Engineer: This site mixes greasy and aromatic side chains with charged ones, so a binder has to cover the former without stranding the latter. The target is a family 1 glycosyltransferase from Burkholderiaceae.

Its sequence is: MLQLGRLVPRKGIDTVIDALARMPRDPQRPTHLYIVGGSQATPDPARDPELARLAGLAHELGIANRVTFVGRRDRDTLHLYYSAADVFVTTPWYEPFGITPVEAMACATPVIGSHVGGIRTTVDDGTTGYLVPPRDPAALAARLVQLRAQPDLCAALGRAGYLRAHRFYTWKGVADRLVDIYRDVARPRSAGASAGADRRTPVSITSGALAHRRENA

The starting minibinder, a helical bundle, is: SEEERIKRILKEYKEAALALLIFAYQELEDEEDIEAAERLYEILQEIETVEEAKEQLERMKEIVEESGLEDVPEARIVIKYLERYVESV

Here is the predicted structure of the unmutated complex.
């Protein structure tokens, strides 16, 4: 499983480590946590107090051999980590945008996220992944155990996430939805309005700002 | 009903606007502009009614005008569509 982001307390990486420790061991389906991020490309606990704290926690819980701190990686390579993961996990207490769930979904990787901020919008609970309470390692562990037991469910959540990312979180998808919104707002009101109203041509928003495409695989 | 249509349009607008703010955020470098985008996102998340949309529109416009977001197409589009929504209801 994968966690990705800055190594700061609000990201709740300690909740993920605690959840891993709560999962029953399964020799046929071993679970390993990869943590991507931090201040250094090579992880150095002496230079990163949060990394040192999290590594200490994994040691205290007896699971240090199942947790790998990968270090910081360039944005251009992150898709390799998402695609390699069986599940992406993010349990912050505060998250304005929820970008990493969208990135994981674009890689067809199922998401377990906390029910906070932007993650509530980007993850479609029960369809593209699961939402769990923040700071609840037991709830997170239960979902991880469920997904470990059900590879077909993981694949279904991943496919649904890919479709959602494509439809809702691409320039083309957003532009198409904005045109539809504009047409719906511009519609004449009921019978009284339709009797004499002329339907105005919508003002185009297809200027260069929306026509600029990002190349994403 | 018309009330349900208006609420559905608001929900669809919010989802599109949040995606635009994600696109803007990925391109922002200035921490003050990043913080402004985060404030827009939080305000937008809280809007549930037409009345709230009307109340927050001026605040959202000020955030854009007082930051580098005034030069960010995604932020301008978010404001423009909210204005049109509010004007049409």
């Amino acid at each position: 499983m994968l966690q990705l982001g800055r190594l700061v307390p609000r990201k709740g990486i300690d909740t993920v480590i605690d959840a891993l420790a709560r999962m029953p061991r399964d020799p046929q389906r071993p679970t390993h946590l990869y943590i991507v991020g931090g201040s250094q490309a090579t992880p150095d606990p002496a230079r990163d107090p949060e990394l040192a704290r999290l590594a200490g926690l994994a040691h205290e819980l007896g699971i240090a051999n199942r947790v790998t701190f990968v270090g910081r990686r360039d944005r251009d390579t992150l898709h390799l980590y998402y695609s390699a993961a069986d599940v992406f996990v993010t349990t912050p207490w505060y998250e304005p945008f929820g970008i990493t769930p969208v990135e994981a979904m674009a890689c067809a990787t199922p998401v377990i996220g906390s029910h906070v901020g932007g993650i509530r919008t980007t993850v479609d609970d029960g369809t593209t992944g699961y939402l769990v309470p923040p700071r609840d390692p037991a709830a997170l562990a239960a979902r991880l155990v469920q997904l470990r037991a059900q590879p077909d469910l993981c694949a279904a959540l991943g496919r649904a996430g890919y479709l959602r990312a494509h439809r809702f979180y691409t320039w083309k998808g957003v532009a198409d939805r904005l045109v539809d919104i504009y047409r719906d707002v511009a519609r004449p009101r009921s019978a009284g309005a339709s009797a004499g109203a002329d339907r105005r041509t919508p003002v185009s928003i297809t200027s260069g700002a929306l026509a600029h495409r990002r190349e994403n695989a | 009903s018309e009330e349900e249509r208006i609420k559905r349009i608001l929900k669809e607008y919010k989802e599109a606007a949040l995606a635009l703010l994600i696109f803007a955020y990925q391109e922002l470098e200035d921490e003050e502009d990043i913080e402004a985008a985060e404030r827009l996102y939080e305000i937008l998340q809280e809007i549930e009614t037409v009345e709230e949309a009307k109340e927050q529109l001026e605040r959202m416009k000020e955030i854009v005008e007082e930051s580098g977001l005034e030069d960010v197409p995604e932020a301008r589009i978010v404001i423009k569509y909210l204005e049109r929504y509010v004007e049409s209801v």

Analyst: The structures and outcomes here are all predictions, and no binding has been measured.

Engineer: What does the binder mutation R to F at position 84, in helix 4, do?

Analyst: Computed binding goes up, and the mutation stays. R84 lies against target Y182, while F84 also reaches V185. An uncharged ring probably suits this hydrophobic patch better.

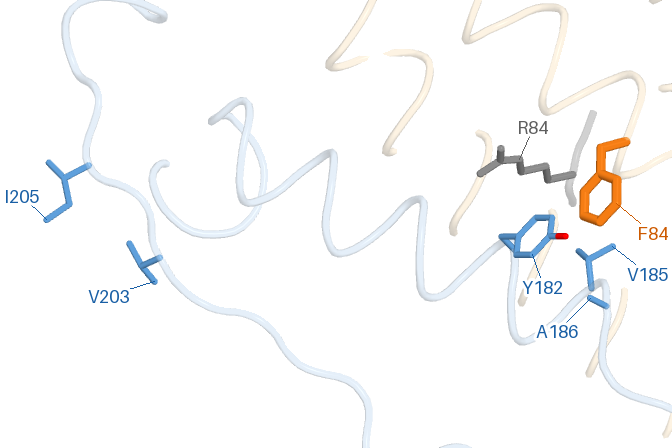
R to F at position 84 near target Y182 and V185, with the old side chain gray, the new orange and target residues blue. Here and below, any dashes link polar atoms that lie close in one sampled model; the description keeps to bonds found in a majority of the models.

Engineer: And E to S at position 2, Y to F at 13 and L to K at 21?

Analyst: This mutant is far less likely to bind, by the model, and has no reliable placement. Beforehand, E2 has no lasting contact, Y13 grazes target I181 and L21 grazes F97. Charge beside that ring may be costly, but the mutations aren't tested separately.

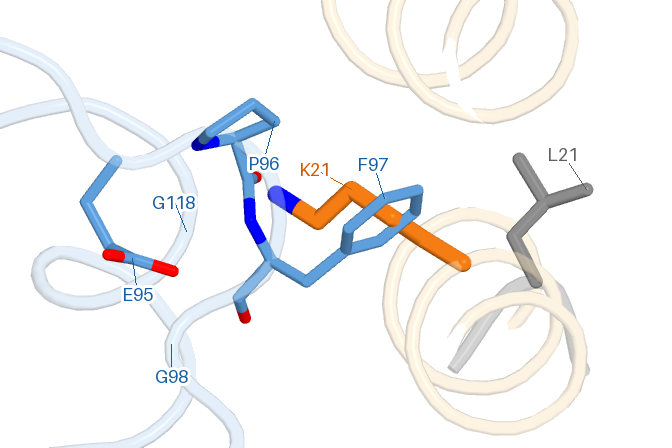
L to K at position 21, overlaid on the earlier pose near target P96 and F97.

Engineer: What about Y to L at position 13, Y to A at 25 and Y to F at 41?

Analyst: Computed binding rises, and all three are kept. L13 still brushes target I181. A25 keeps target F97 but gives up I99 and R213. F41, in helix 2, meets target F97 and G118, where tyrosine met P96 and G118. Shedding hydroxyls and bulk may suit these nonpolar surfaces, though no single mutation can take the credit.

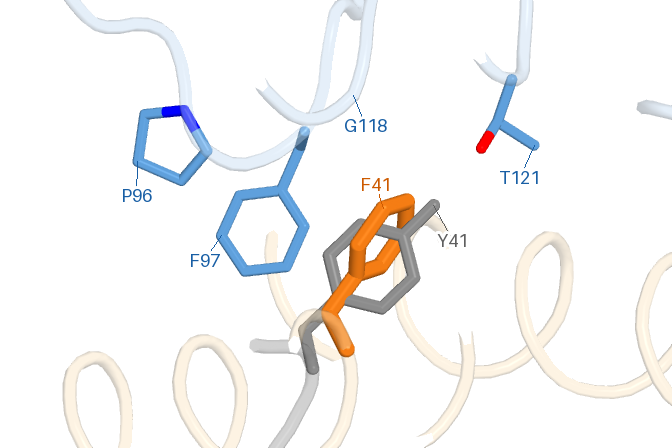
Y to F at position 41, with target P96, F97 and G118.

Engineer: Q to M at position 45?

Analyst: The model finds it more likely to bind, making this the best design so far. Q45 hydrogen-bonds to target R120, T121 and the G117 backbone, whereas M45 only skims T121. Binder L18 and L21 now rest on target F97. Perhaps those hydrogen bonds barely repay the cost of stripping water from glutamine.

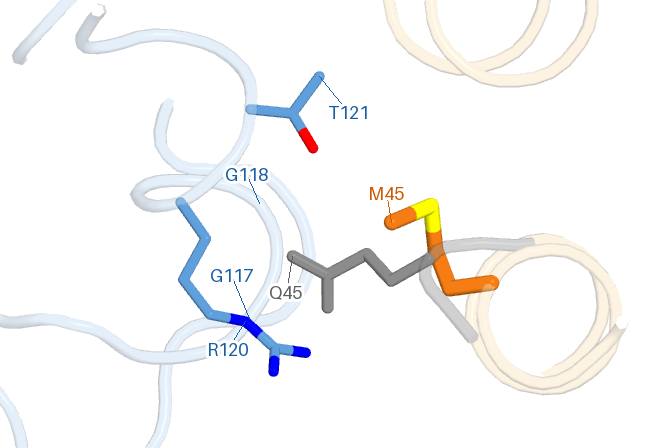
Q to M at position 45, near target G117, R120 and T121.

Engineer: How about L to Q at position 20, E to Q at 74 and F to Y at 84?

Analyst: Computed binding drops sharply, leaving no dependable pose. Before the change, L20 covers target W171 and V174, E74 lies on W171, and F84 meets Y182, V185 and A186. Polar groups on these greasy patches are a plausible cause, with the blame unresolved.

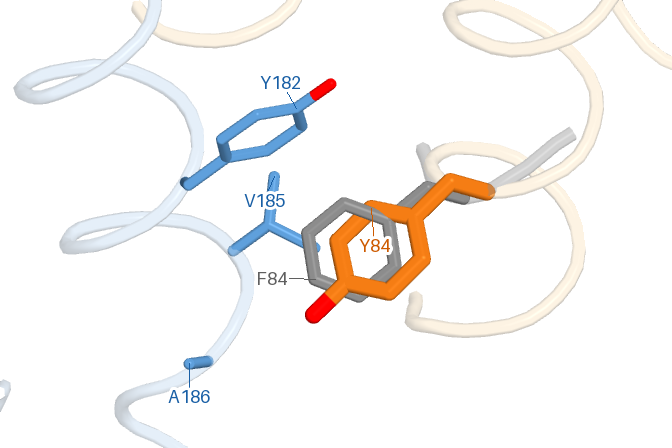
F to Y at position 84, with target Y182, V185 and A186.

Engineer: Take E to K at position 15, E to Y at 38 and V to I at 89.

Analyst: By the model, binding becomes much less likely, and the complex is uncertain. E15 normally forms a salt bridge with target R177, E38 rests on P96 and F97, and V89 grazes V185 and R189. Lysine cannot keep that bridge and tyrosine might crowd the loop, but neither is isolated.

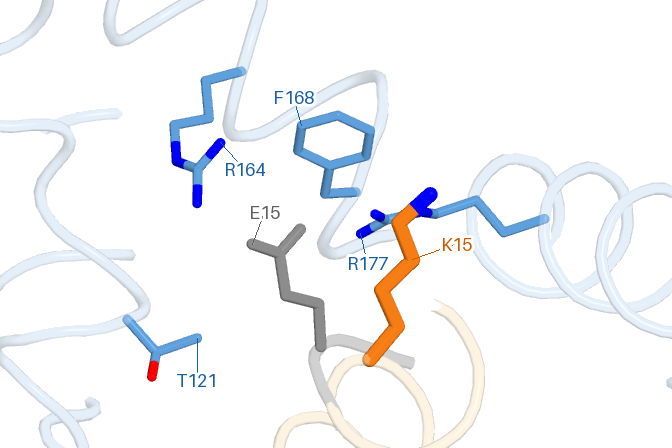
E to K at position 15, overlaid on the earlier pose near target F168 and R177.

Engineer: What happens with A to Y at position 25 and Q to E at 26?

Analyst: Computed binding falls steeply, with no trustworthy pose. In the best design so far, A25 sits on target F97 and Q26 brushes I99. The starting design accommodates tyrosine at 25, so bulk alone is a poor explanation. The new charge or the changed surroundings may matter.

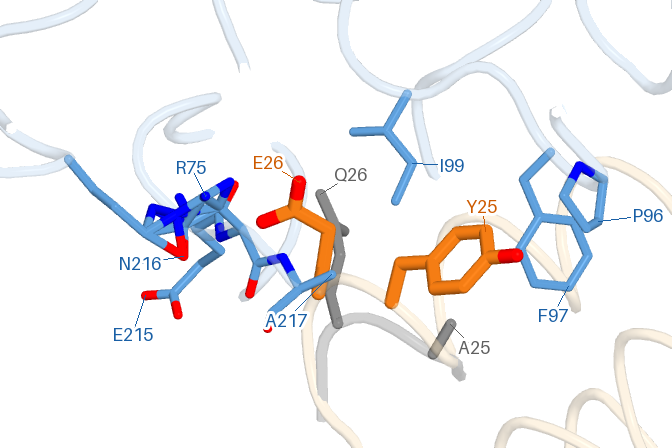
A to Y at position 25 and Q to E at 26, overlaid on the earlier pose near target R75, F97 and I99.

Engineer: F to L at position 23, with P to E at 73?

Analyst: This pair is more likely to bind, by the model, and carries forward. L23 keeps target T170 and W171, letting go of Y169 and V174. E73 reaches target R213, where proline has no stable contact, and binder Q26 gains a backbone hydrogen bond with target R75. The smaller side chain might let helix 1 settle, or the acid might help near arginine.

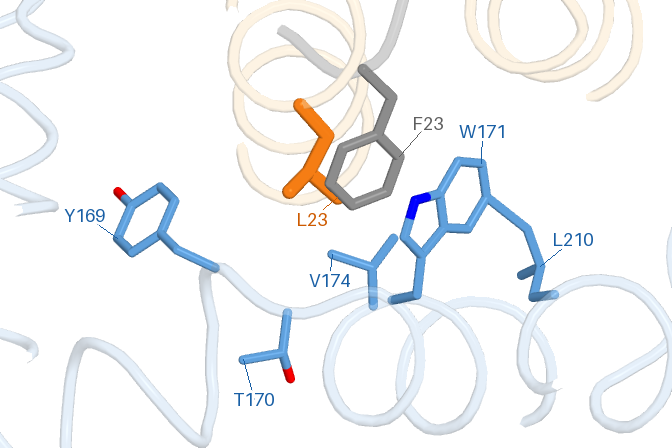
F to L at position 23, with target Y169, T170, W171 and V174.

Engineer: And E to R at position 15, R to E at 59 and K to E at 80?

Analyst: Up goes computed binding, giving a new best design so far. R15 trades glutamate's bridge to target R177 for packing on F168, as arginine's flat end can do on aromatic rings. So positive charge at 15 can be tolerated. E80 hydrogen-bonds to target S204, where lysine only grazes V203. Position 59 makes no lasting contact either way, and the individual contributions are unknown.

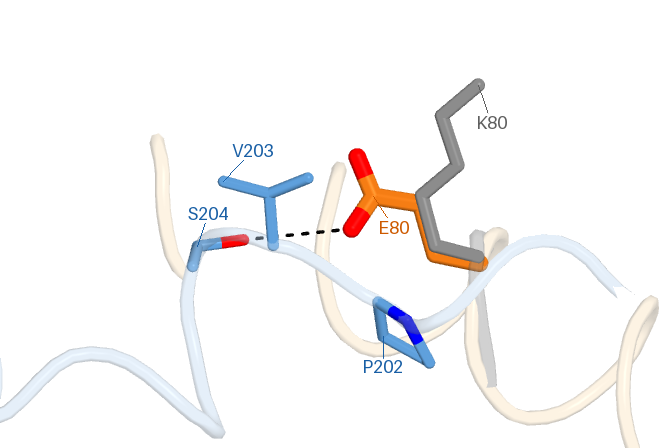
K to E at position 80, near target V203 and S204.

Engineer: Q to P at position 26, plus Y to V at 81?

Analyst: Computed binding is about level, so neither is adopted. P26 leans on target R75 and I99 without the backbone hydrogen bond. V81 keeps target L178 and Y182 but loses I181, P202 and I205. The contacts don't explain why that costs so little.

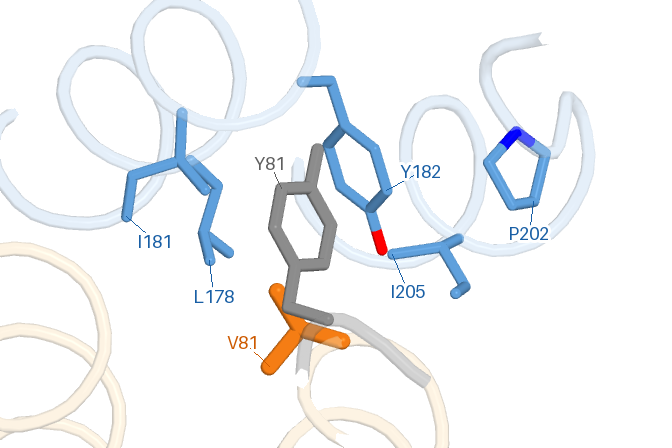
Y to V at position 81, with target L178, I181, Y182, P202 and I205.

Engineer: What of R to E at position 15, F to Y at 41 and Y to H at 81?

Analyst: The model rates this mutant far less likely to bind. E15 exchanges target F168 for the R177 bridge, Y41 keeps the same neighbors as phenylalanine, and H81 loses target I181 and Y182. Binder E27 also loses its bridge to target R75. Polar histidine may suit that hydrophobic patch poorly, but the two reversions could contribute.

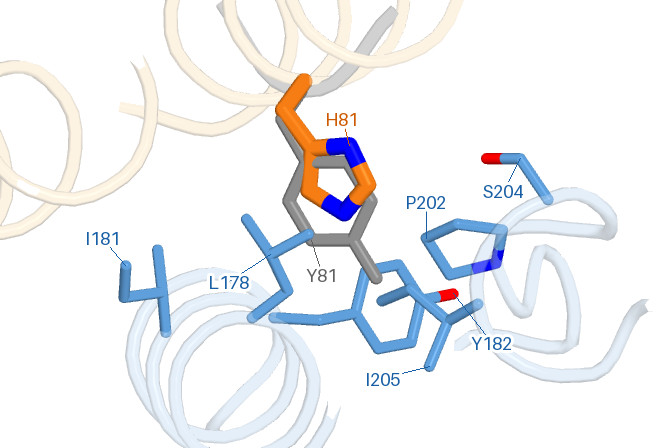
Y to H at position 81, near target L178, I181 and Y182.

Engineer: Y to V at position 81 alone?

Analyst: There is no real change in computed binding, and tyrosine stays. Valine again holds only target L178 and Y182, and binder E73 loses its bridge to target R213. The ring's longer reach appears dispensable.

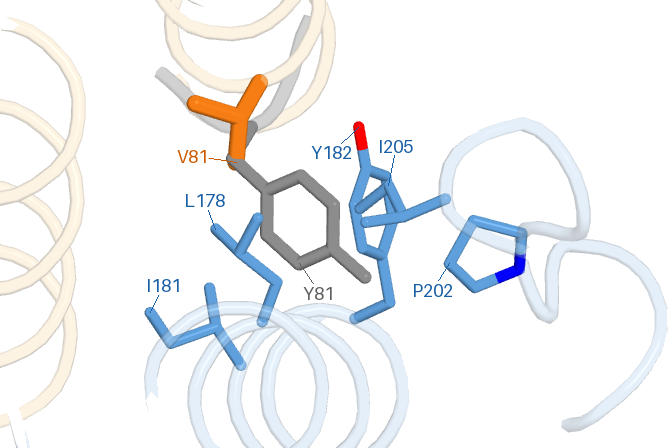
Y to V at position 81, with target L178, Y182, P202 and I205.

Engineer: A to R at position 25?

Analyst: Computed binding plunges, and no convincing pose remains. This mutation alone replaces a methyl group resting on target F97 with a long, charged side chain. That likely fits badly against the ring and near target R75.

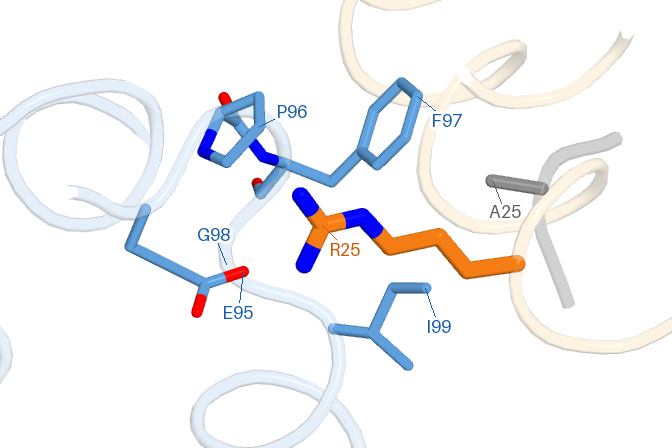
A to R at position 25, overlaid on the earlier pose near target F97 and I99.

Engineer: Q to P at position 26 by itself?

Analyst: It is about as likely to bind, by the model, so glutamine remains. This time proline keeps the backbone hydrogen bond to target R75 and lies against R75 and I99. The glutamine side chain seems inessential.

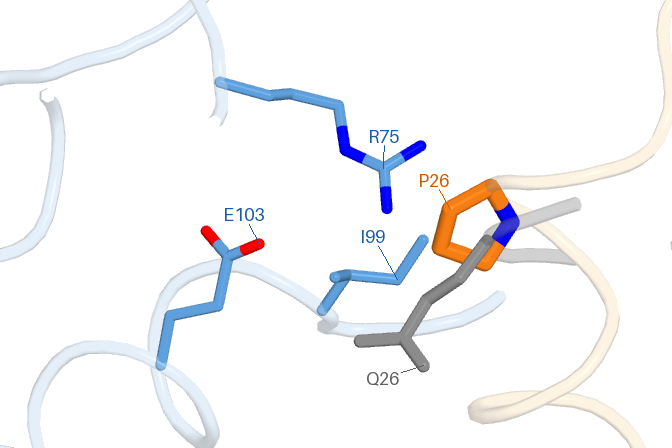
Q to P at position 26, with target R75 and I99.

Engineer: L to I at position 23 and M to G at 45?

Analyst: Computed binding goes down a long way. I23 shifts from target W171 to Y169 and T170, G45 loses T121, and binder R8 ends up near the like-charged target R187. Isoleucine's branching may fit poorly, and glycine tends to loosen helices. Either could be responsible.

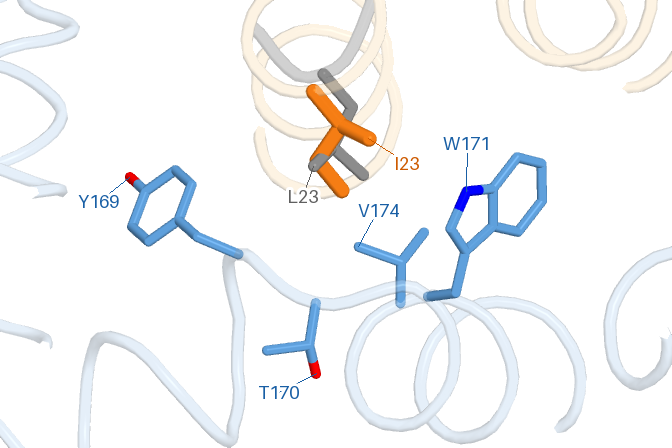
L to I at position 23, with target Y169, T170 and W171.

Engineer: E to A at position 65, E to K at 66 and S to A at 88?

Analyst: Computed binding holds roughly steady, and none is kept. Positions 65 and 66, in helix 3, stay off the interface. A88 just brushes target V185, giving up serine's contact with R199 and backbone hydrogen bond with R189, which apparently matter little.

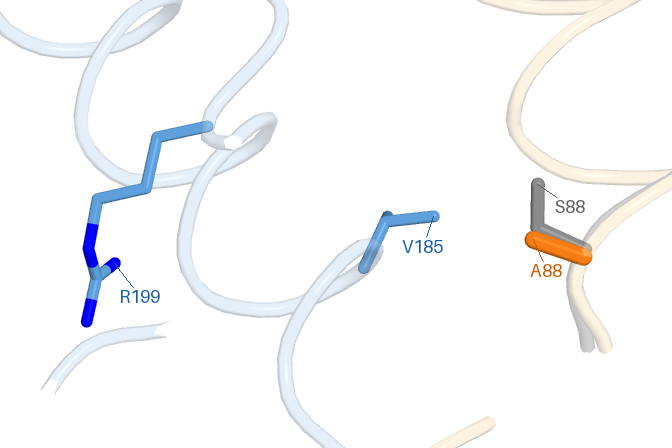
S to A at position 88, near target V185 and R199.

Engineer: Which design comes out best overall?

Analyst: The mutant that adds R15, E59 and E80 to the earlier gains. By the model, it is far more likely to bind than the start, and its interface is confidently predicted.

Its sequence is: SEEERIKRILKELKRAALALLILAAQELEDEEDIEAAERLFEILMEIETVEEAKEQLEEMKEIVEESGLEDVEEARIVIEYLEFYVESV

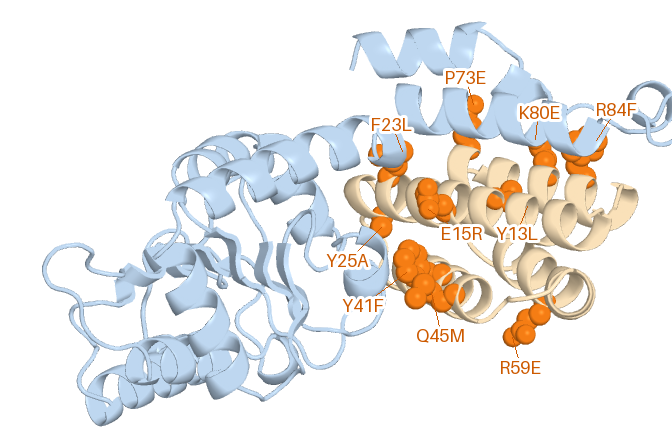
The final complex, with the target pale blue, the binder pale orange and side chains that differ from the start as orange spheres.

Engineer: So what does this target want from a binder?

Analyst: The predictions favor nonpolar cover in three places. Binder I22, a small A25 and F41 surround target F97, with M45 nearby on T121. Leucines at 20 and 23 cover target W171. F84 and tyrosine or valine at 81 cover the patch around target Y182. Single mutations support F84 and M45 most directly.

Around these, the favored design has acids at 27, 73 and 74 facing target arginines, R8 facing D184, R15 on F168 and E80 by S204. The predictions argue against arginine at 25 and, less surely because the mutations come in groups, against added polarity at 20, 21, 41 or 81, isoleucine at 23 and glycine at 45.